Scientist: The target is the Endospore appendages core domain-containing protein from Legionellaceae.

Target sequence: MMKQLNILFLTISMLFTAHQAQAMNLDLAPKGDKVLTNNTMWTIHATCHIHASSAKKTIKIHGVKNNSQVNGKSLNAGQTTSMTVYAEKTVQVTAEPGAQVSIMNLSNEAVQAVCST

Starting nanobody, numbered sequentially along the chain: QVQLQESGGGLVQAGGSLRLSCAASGSTSRITTMGWYRQAPGKEREFVATIALNGSTTYADSVKGRFTISRDNAKNTVYLQMNSLKPEDTAVYYCAVGLGFWSVDRDDFDYWGQGTQVTVSS

Modelled complex:
Amino acid sequence: MMKQLNILFLTISMLFTAHQAQAMNLDLAPKGDKVLTNNTMWTIHATCHIHASSAKKTIKIHGVKNNSQVNGKSLNAGQTTSMTVYAEKTVQVTAEPGAQVSIMNLSNEAVQAVCST
Amino acid sequence: QVQLQESGGGLVQAGGSLRLSCAASGSTSRITTMGWYRQAPGKEREFVATIALNGSTTYADSVKGRFTISRDNAKNTVYLQMNSLKPEDTAVYYCAVGLGFWSVDRDDFDYWGQGTQVTVSS
Repeated sequence: MMKQLNILFLTISMLFTAHQAQAMNLDLAPKGDKVLTNNTMWTIHATCHIHASSAKKTIKIHGVKNNSQVNGKSLNAGQTTSMTVYAEKTVQVTAEPGAQVSIMNLSNEAVQAVCST
Repeated sequence: QVQLQESGGGLVQAGGSLRLSCAASGSTSRITTMGWYRQAPGKEREFVATIALNGSTTYADSVKGRFTISRDNAKNTVYLQMNSLKPEDTAVYYCAVGLGFWSVDRDDFDYWGQGTQVTVSS
């Protein structure tokens, strides 16, 4: 019964309370990188919550395809930006259809992000 | 649930061409990413190509210029046109689809087909 109730809640509610814990997770290993792609036909507006230690860490973001924005700063193909992250930070992301970015953790500590639209 | 059915595999001589198809059925309205992977005997499964909902494509370096991925969204079908085939292209080819708005590298495929054999003889 609990499984059926959870499924019903997920399919009906605009806010899937169980599925809000299933927002996209981005785990950046020390010195690791990830490539993110907007797979849709529309612009994505996402809020990403950064979870990291209190020490300042540098994240490098490189635009690979199409156009994106990070906290309002444009990141077109070929452009790079850096940001300092620590503790609990929020980042606003806008990504055009098919936009692709490479995100690199330049630090020696893991950085986690949970992004939701 | 999504079910995937590959077709178009077979035996072909080096230098030849094949076109693979993969039709998705079931709960297909949320499919965003479609792609192809392959696995040769004794090797790990490797990425071949992906195509996003807006038509944006990504290819493995080993197939660039020879393979073309495409999709027909009305038919929920993804294609792989394979030209200038080499014996090294011999593998089982797998169709995959993802439901996420985002992909992280190539980790976001939710459903996989059973595979279709491609054999390229010299």

All structures and changes in binding here are computed, not measured.

Does F101->M in the binder's CDR3 reduce binding?

Colleague: No, predicted binding holds, and the working design, the best so far, keeps F101. Phenylalanine rests against target T40 and W42, while methionine lies against Q22, T40 and I44. Both form a backbone hydrogen bond with target N39, so one hydrophobic fit seems to stand in for another.

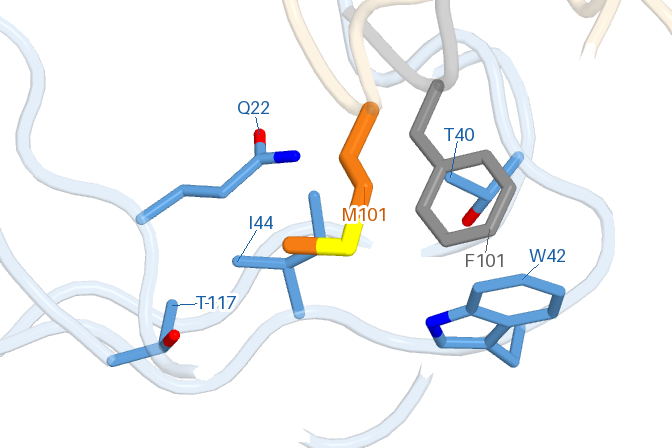
F101->M near target Q22, T40, W42 and I44, with the old side chain gray, the new one orange and target residues blue. These views use one predicted model apiece and draw its polar contacts as dashes; only those that persist from model to model count as bonds in the text.

Scientist: Does T33->S/G100->R, in CDR1 and CDR3, improve affinity?

Colleague: Yes, predicted affinity improves, and both replacements are kept. S33 loses threonine's hydrogen bond to target N39, and R100 only grazes target Q22 and N39. Elsewhere some contacts go, but binder N54 gains hydrogen bonds to the backbone of target N38 and T40, and binder L99 bonds to Q22. The benefit may be indirect, and neither replacement can claim it alone.

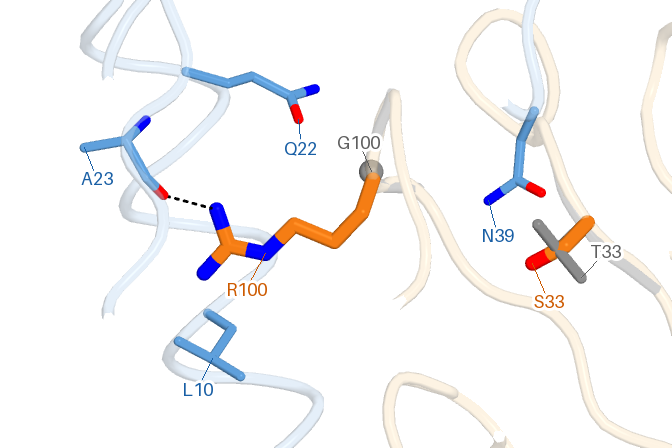
T33->S/G100->R near target Q22, A23 and N39, with the old binder laid onto the new pose.

Scientist: Does the A52->R variant, in CDR2, lose or gain affinity relative to the working design?

Colleague: It gains predicted affinity and becomes the working design. Alanine simply sits against target N39. Arginine adds a hydrogen bond to it and reaches target T37, so a long polar side chain appears to suit this polar patch.

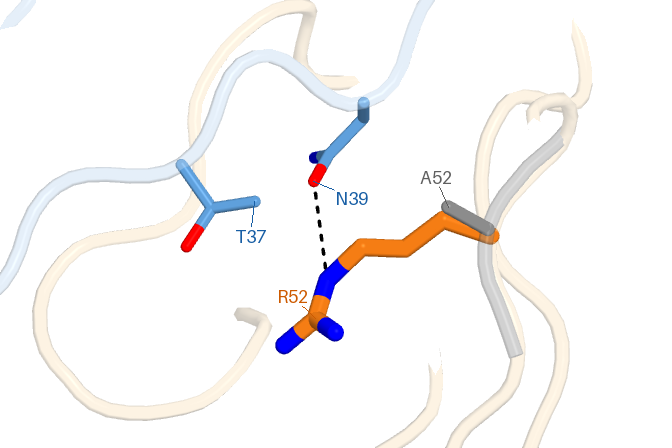
A52->R beside target T37 and N39.

Scientist: Does W102->N in CDR3 reduce binding?

Colleague: Yes, predicted binding falls sharply, so W102 stays. Tryptophan covers a hydrophobic patch formed by target M24, L36 and I44. A small, polar asparagine probably cannot replace that packing, though the variant cannot be placed reliably enough to describe its contacts.

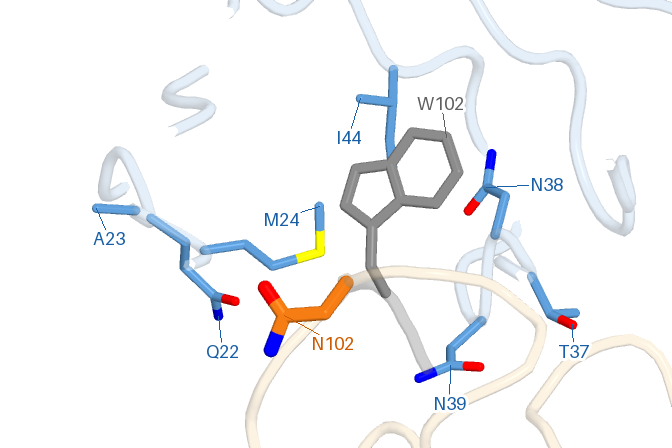
W102->N near target M24, T37 and I44, with the variant laid onto the earlier design's pose.

Scientist: Tell me whether going back with R100->G improves affinity.

Colleague: No, predicted affinity is steady, and R100 remains. By now the arginine leans on target Q22 and hydrogen-bonds to the backbone of A23. Glycine gives those up but retains the backbone bond to target N39, suggesting that this side chain contributes little here.

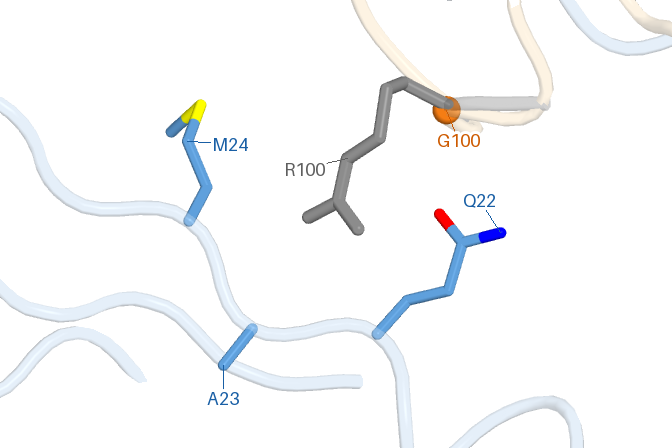
R100->G near target Q22, A23 and M24.

Scientist: Is affinity lost or gained with T32->V in CDR1?

Colleague: The prediction is a gain, and V32 is carried forward. Threonine hardly meets target N39 and T40, whereas valine, with a methyl in place of the hydroxyl, settles against N39. Binder L53 also picks up target T40 and W42, and binder N54 gains a backbone bond with N39. That closer fit may outweigh the bonds to N39 that binder R52 and R100 lose.

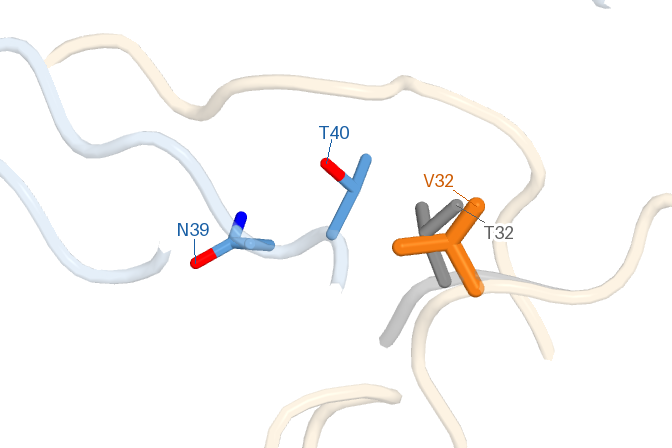
T32->V beside target N39 and T40.

Scientist: Does R52->K reduce binding?

Colleague: Yes, it reduces predicted binding, so R52 stays. Both side chains are positive and both lie against target N39, but with lysine, binder N54 loses its hydrogen bond to the backbone of target T40. Charge alone seems insufficient, and arginine's broad, flat tip may support the local arrangement better.

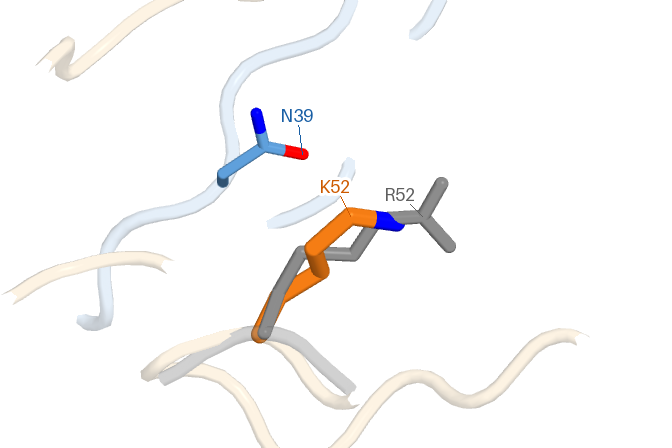
R52->K beside target N39.

Scientist: Does L53->V/F101->L, in CDR2 and CDR3, improve affinity?

Colleague: No, predicted affinity drops steeply, and neither is kept. V53 still touches target T40 and M41 but loses W42 and the backbone bond with N39. L101 keeps its backbone bonds yet gives up phenylalanine's contacts with target H19, Q20 and W42. Both smaller side chains withdraw from W42, a plausible cost, although their shares cannot be separated.

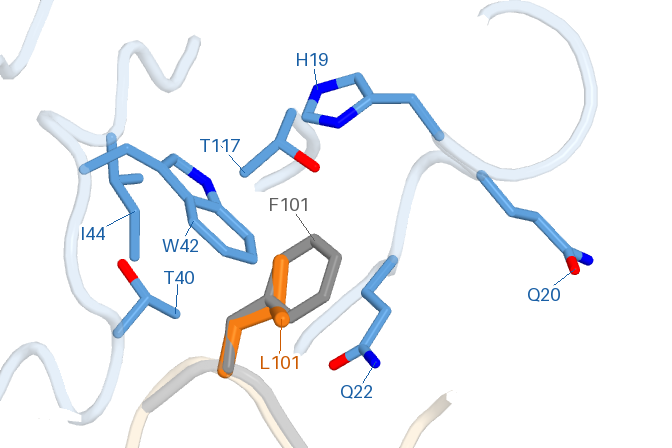
F101->L near target H19, Q20, Q22, T40 and W42.

Scientist: Does L53->G/W102->F lose or gain against the working design?

Colleague: It loses a great deal of predicted affinity and is set aside. Glycine preserves the backbone bond with target N39 but has no side chain to cover T40, M41 and W42. F102 still meets target M24 and I44, trading T117 for N38 and A95. Stripping the leucine could be costly, but the smaller ring may matter too.

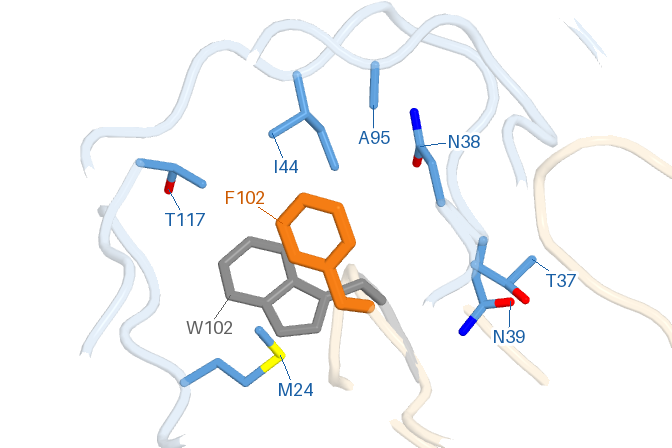
W102->F near target M24, N38, I44, A95 and T117.

Scientist: Does L99->V in CDR3 reduce binding?

Colleague: Yes, the predicted reduction is large, and L99 stays. Either residue bonds to target Q22 through its backbone, so the direct contact doesn't explain it. Around target N39, binder N54 and S103 lose bonds while R52 and R100 gain them. Leucine may help set the shape of the binder's loop.

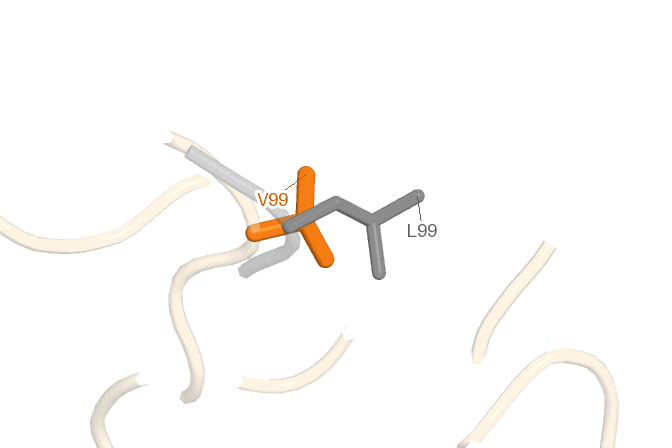
L99->V, with no target residue close enough to be drawn.

Scientist: Tell me whether W102->I improves affinity.

Colleague: No, predicted affinity drops, so tryptophan is retained. Isoleucine keeps target M24 and I44 and adds T37 and N38, but loses T117, and binder V104 slips off M24. The penalty is milder than with asparagine, suggesting that hydrophobic character helps and tryptophan's broad ring helps further.

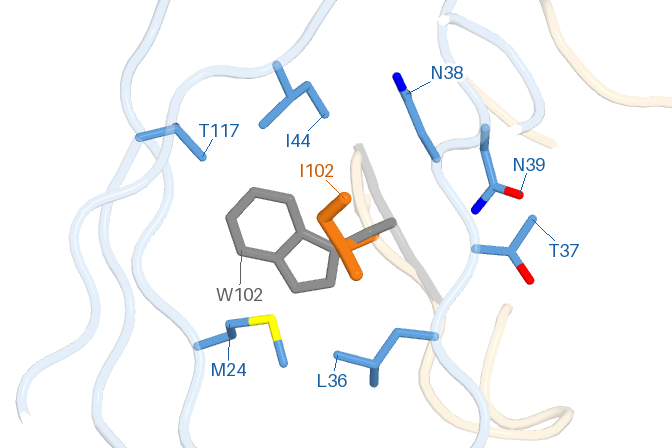
W102->I near target M24, T37, N38, I44 and T117.

Scientist: Does R30->Q/F101->Y/V104->I, spanning CDR1 and CDR3, lose or gain affinity?

Colleague: It gains predicted affinity, and all three enter the working design. Q30, like arginine, only brushes target Q20. Y101 keeps most of phenylalanine's packing, and its hydroxyl offers a hydrogen bond to the backbone of Q20. I104 extends valine's contacts with target M24, K34 and L36 to include L26. Both CDR3 replacements plausibly help, but neither is tested alone.

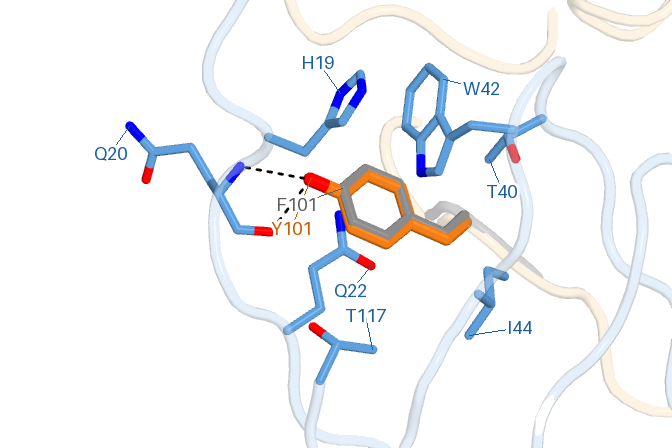
F101->Y near target Q20, Q22, T40 and W42.

Scientist: Does I104->L/D105->N in CDR3 reduce binding?

Colleague: Yes, modelled binding weakens, so I104 and D105 stay. Leucine holds target M24 and L36 but misses L26 and K34. Asparagine preserves aspartate's hydrogen bonds to the backbone of target V35 but, being neutral, loses the salt bridge with K34. Altered shape, lost charge or both could be responsible.

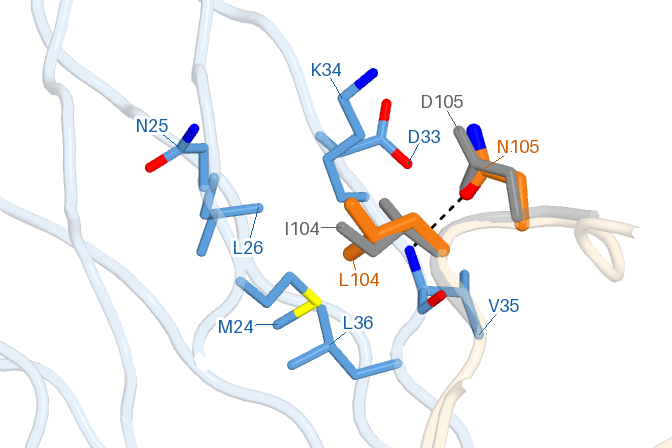
I104->L/D105->N near target M24, L26, K34, V35 and L36.

Scientist: Does Y101->E improve affinity?

Colleague: No, predicted affinity plunges, and Y101 is kept. Glutamate retains the backbone bond with target N39 and touches T40 and W42, but loses tyrosine's packing and hydrogen bonds at Q20 and Q22. Since methionine was tolerated here earlier, the trouble is probably a charge where a largely nonpolar side chain fits, more than the missing ring.

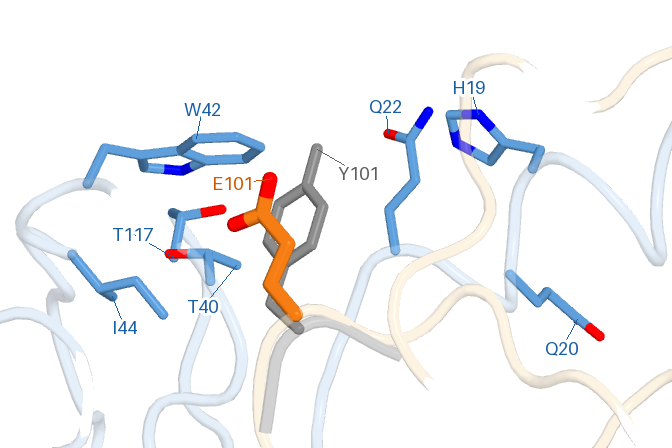
Y101->E near target Q20, Q22, T40 and W42.

Scientist: Is S103->G/D105->Y, in CDR3, a loss or a gain?

Colleague: It is a large predicted loss, and both are discarded. Backbone pairing with target T37 and V35 survives. However, glycine lacks serine's hydrogen bond to target N39, and tyrosine gives up aspartate's salt bridge with K34 and its additional bond to V35. Binder L53 also leaves target T40 and W42. Pairing with this strand seems to need side-chain support, though the blame cannot be divided.

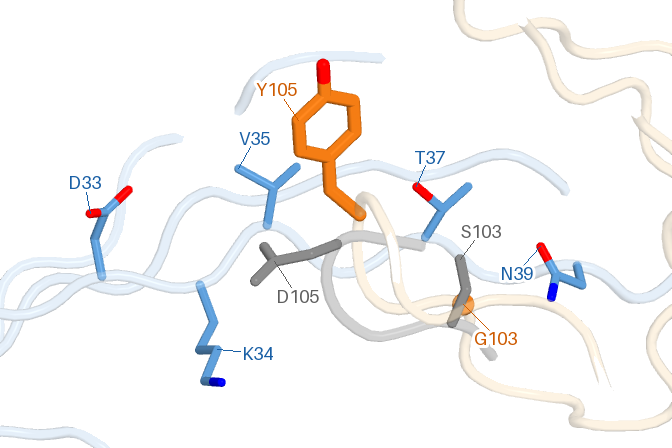
S103->G/D105->Y near target K34, V35, T37 and N39.

Scientist: Does L99->R reduce binding?

Colleague: Yes, it lowers predicted binding, though less than valine does, and L99 remains. The backbone bond to target Q22 persists, and binder R52, N54 and R100 even gain bonds to target N39. The contacts don't account for the decline, which again may reflect a role for leucine within the binder.

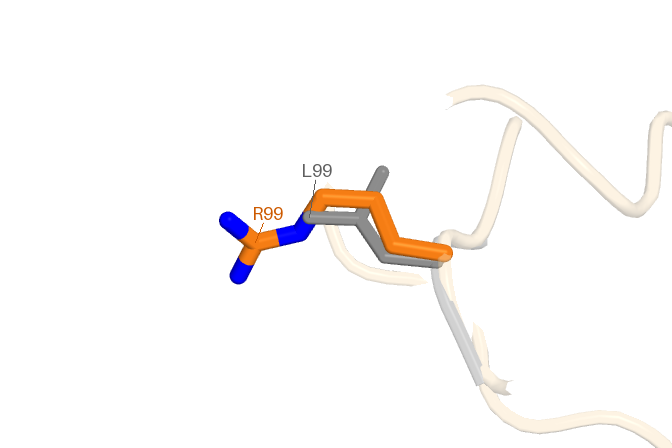
L99->R, with no target residue near enough to be shown.

Scientist: Tell me whether N54->D in CDR2 improves affinity.

Colleague: No, predicted affinity drops heavily, so N54 stays. Asparagine hydrogen-bonds to the backbone of target N38 and pairs with N39, while aspartate only skims target T40, M41 and G98. Although similar in size, aspartate cannot donate a side-chain hydrogen bond, and its charge may be repelled by backbone carbonyls.

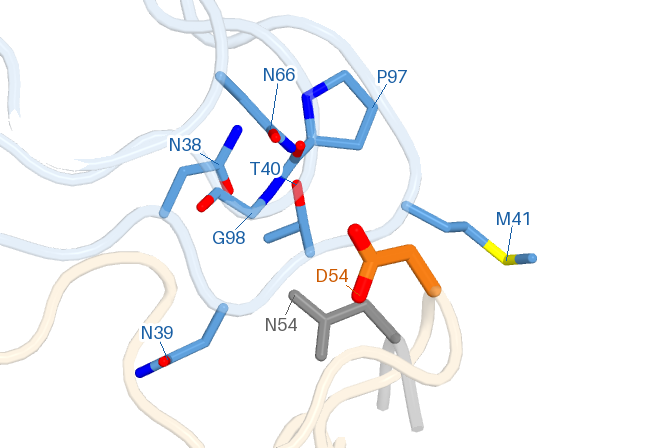
N54->D near target N38, N39, T40, M41 and G98.

Scientist: Does L53->T/I104->V/D105->S lose or gain affinity relative to the working design?

Colleague: It loses much of its predicted affinity, and none is adopted. T53 bonds to the backbone of target N39 and touches M41 but abandons T40 and W42. V104 falls short of target L26, and S105 keeps only the backbone pairing with V35, without the salt bridge to K34. Any of these losses could contribute.

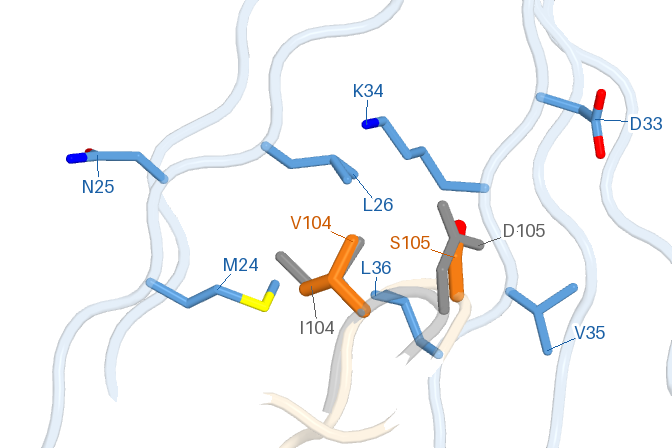
I104->V/D105->S near target M24, L26, K34, V35 and L36.

Scientist: Which design is best overall?

Colleague: The one carrying R30->Q/T32->V/T33->S/A52->R/G100->R/F101->Y/V104->I. It is predicted to bind far better than the start, with a confidently modelled interface.

Final sequence: QVQLQESGGGLVQAGGSLRLSCAASGSTSQIVSMGWYRQAPGKEREFVATIRLNGSTTYADSVKGRFTISRDNAKNTVYLQMNSLKPEDTAVYYCAVGLRYWSIDRDDFDYWGQGTQVTVSS

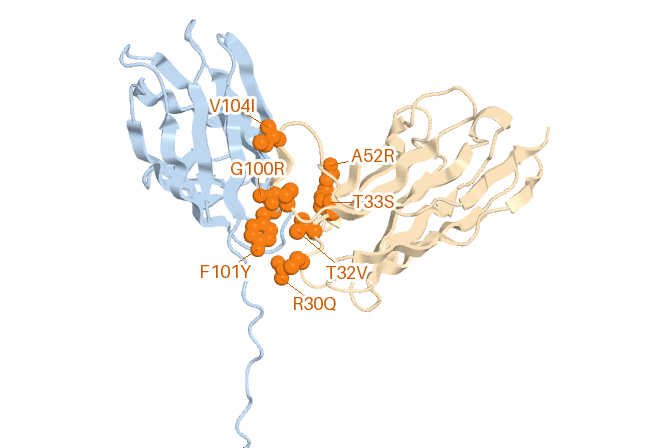
The whole final complex, with the target pale blue, the binder pale orange and side chains that differ from the start as orange spheres.

Scientist: What does this target want from a binder?

Colleague: The predictions favor a CDR3 whose backbone pairs with target V35, T37 and N39, with side chains matched to the surface on either side. Binder position 102 does best with tryptophan over target M24 and I44. Position 101 suits a sizeable uncharged residue, such as tyrosine, between target Q20, Q22, T40 and W42.

Around target N39, the predictions favor binder V32, R52 and the hydrogen-bond donor N54. They also favor leucine at binder position 99, despite its lack of side-chain contact, while position 100 seems tolerant.

Support for the other binder positions comes only from combined replacements. It points to L53 against target T40, M41 and W42, S103 bonding to N39, I104 reaching L26, and an acidic D105 opposite K34.

The predictions argue against negative charge at binder 54 or 101, a small polar residue at 102, and trimming the hydrophobic side chains at 53 and 102. Even conservative replacements such as R52->K and L99->V are predicted to weaken binding.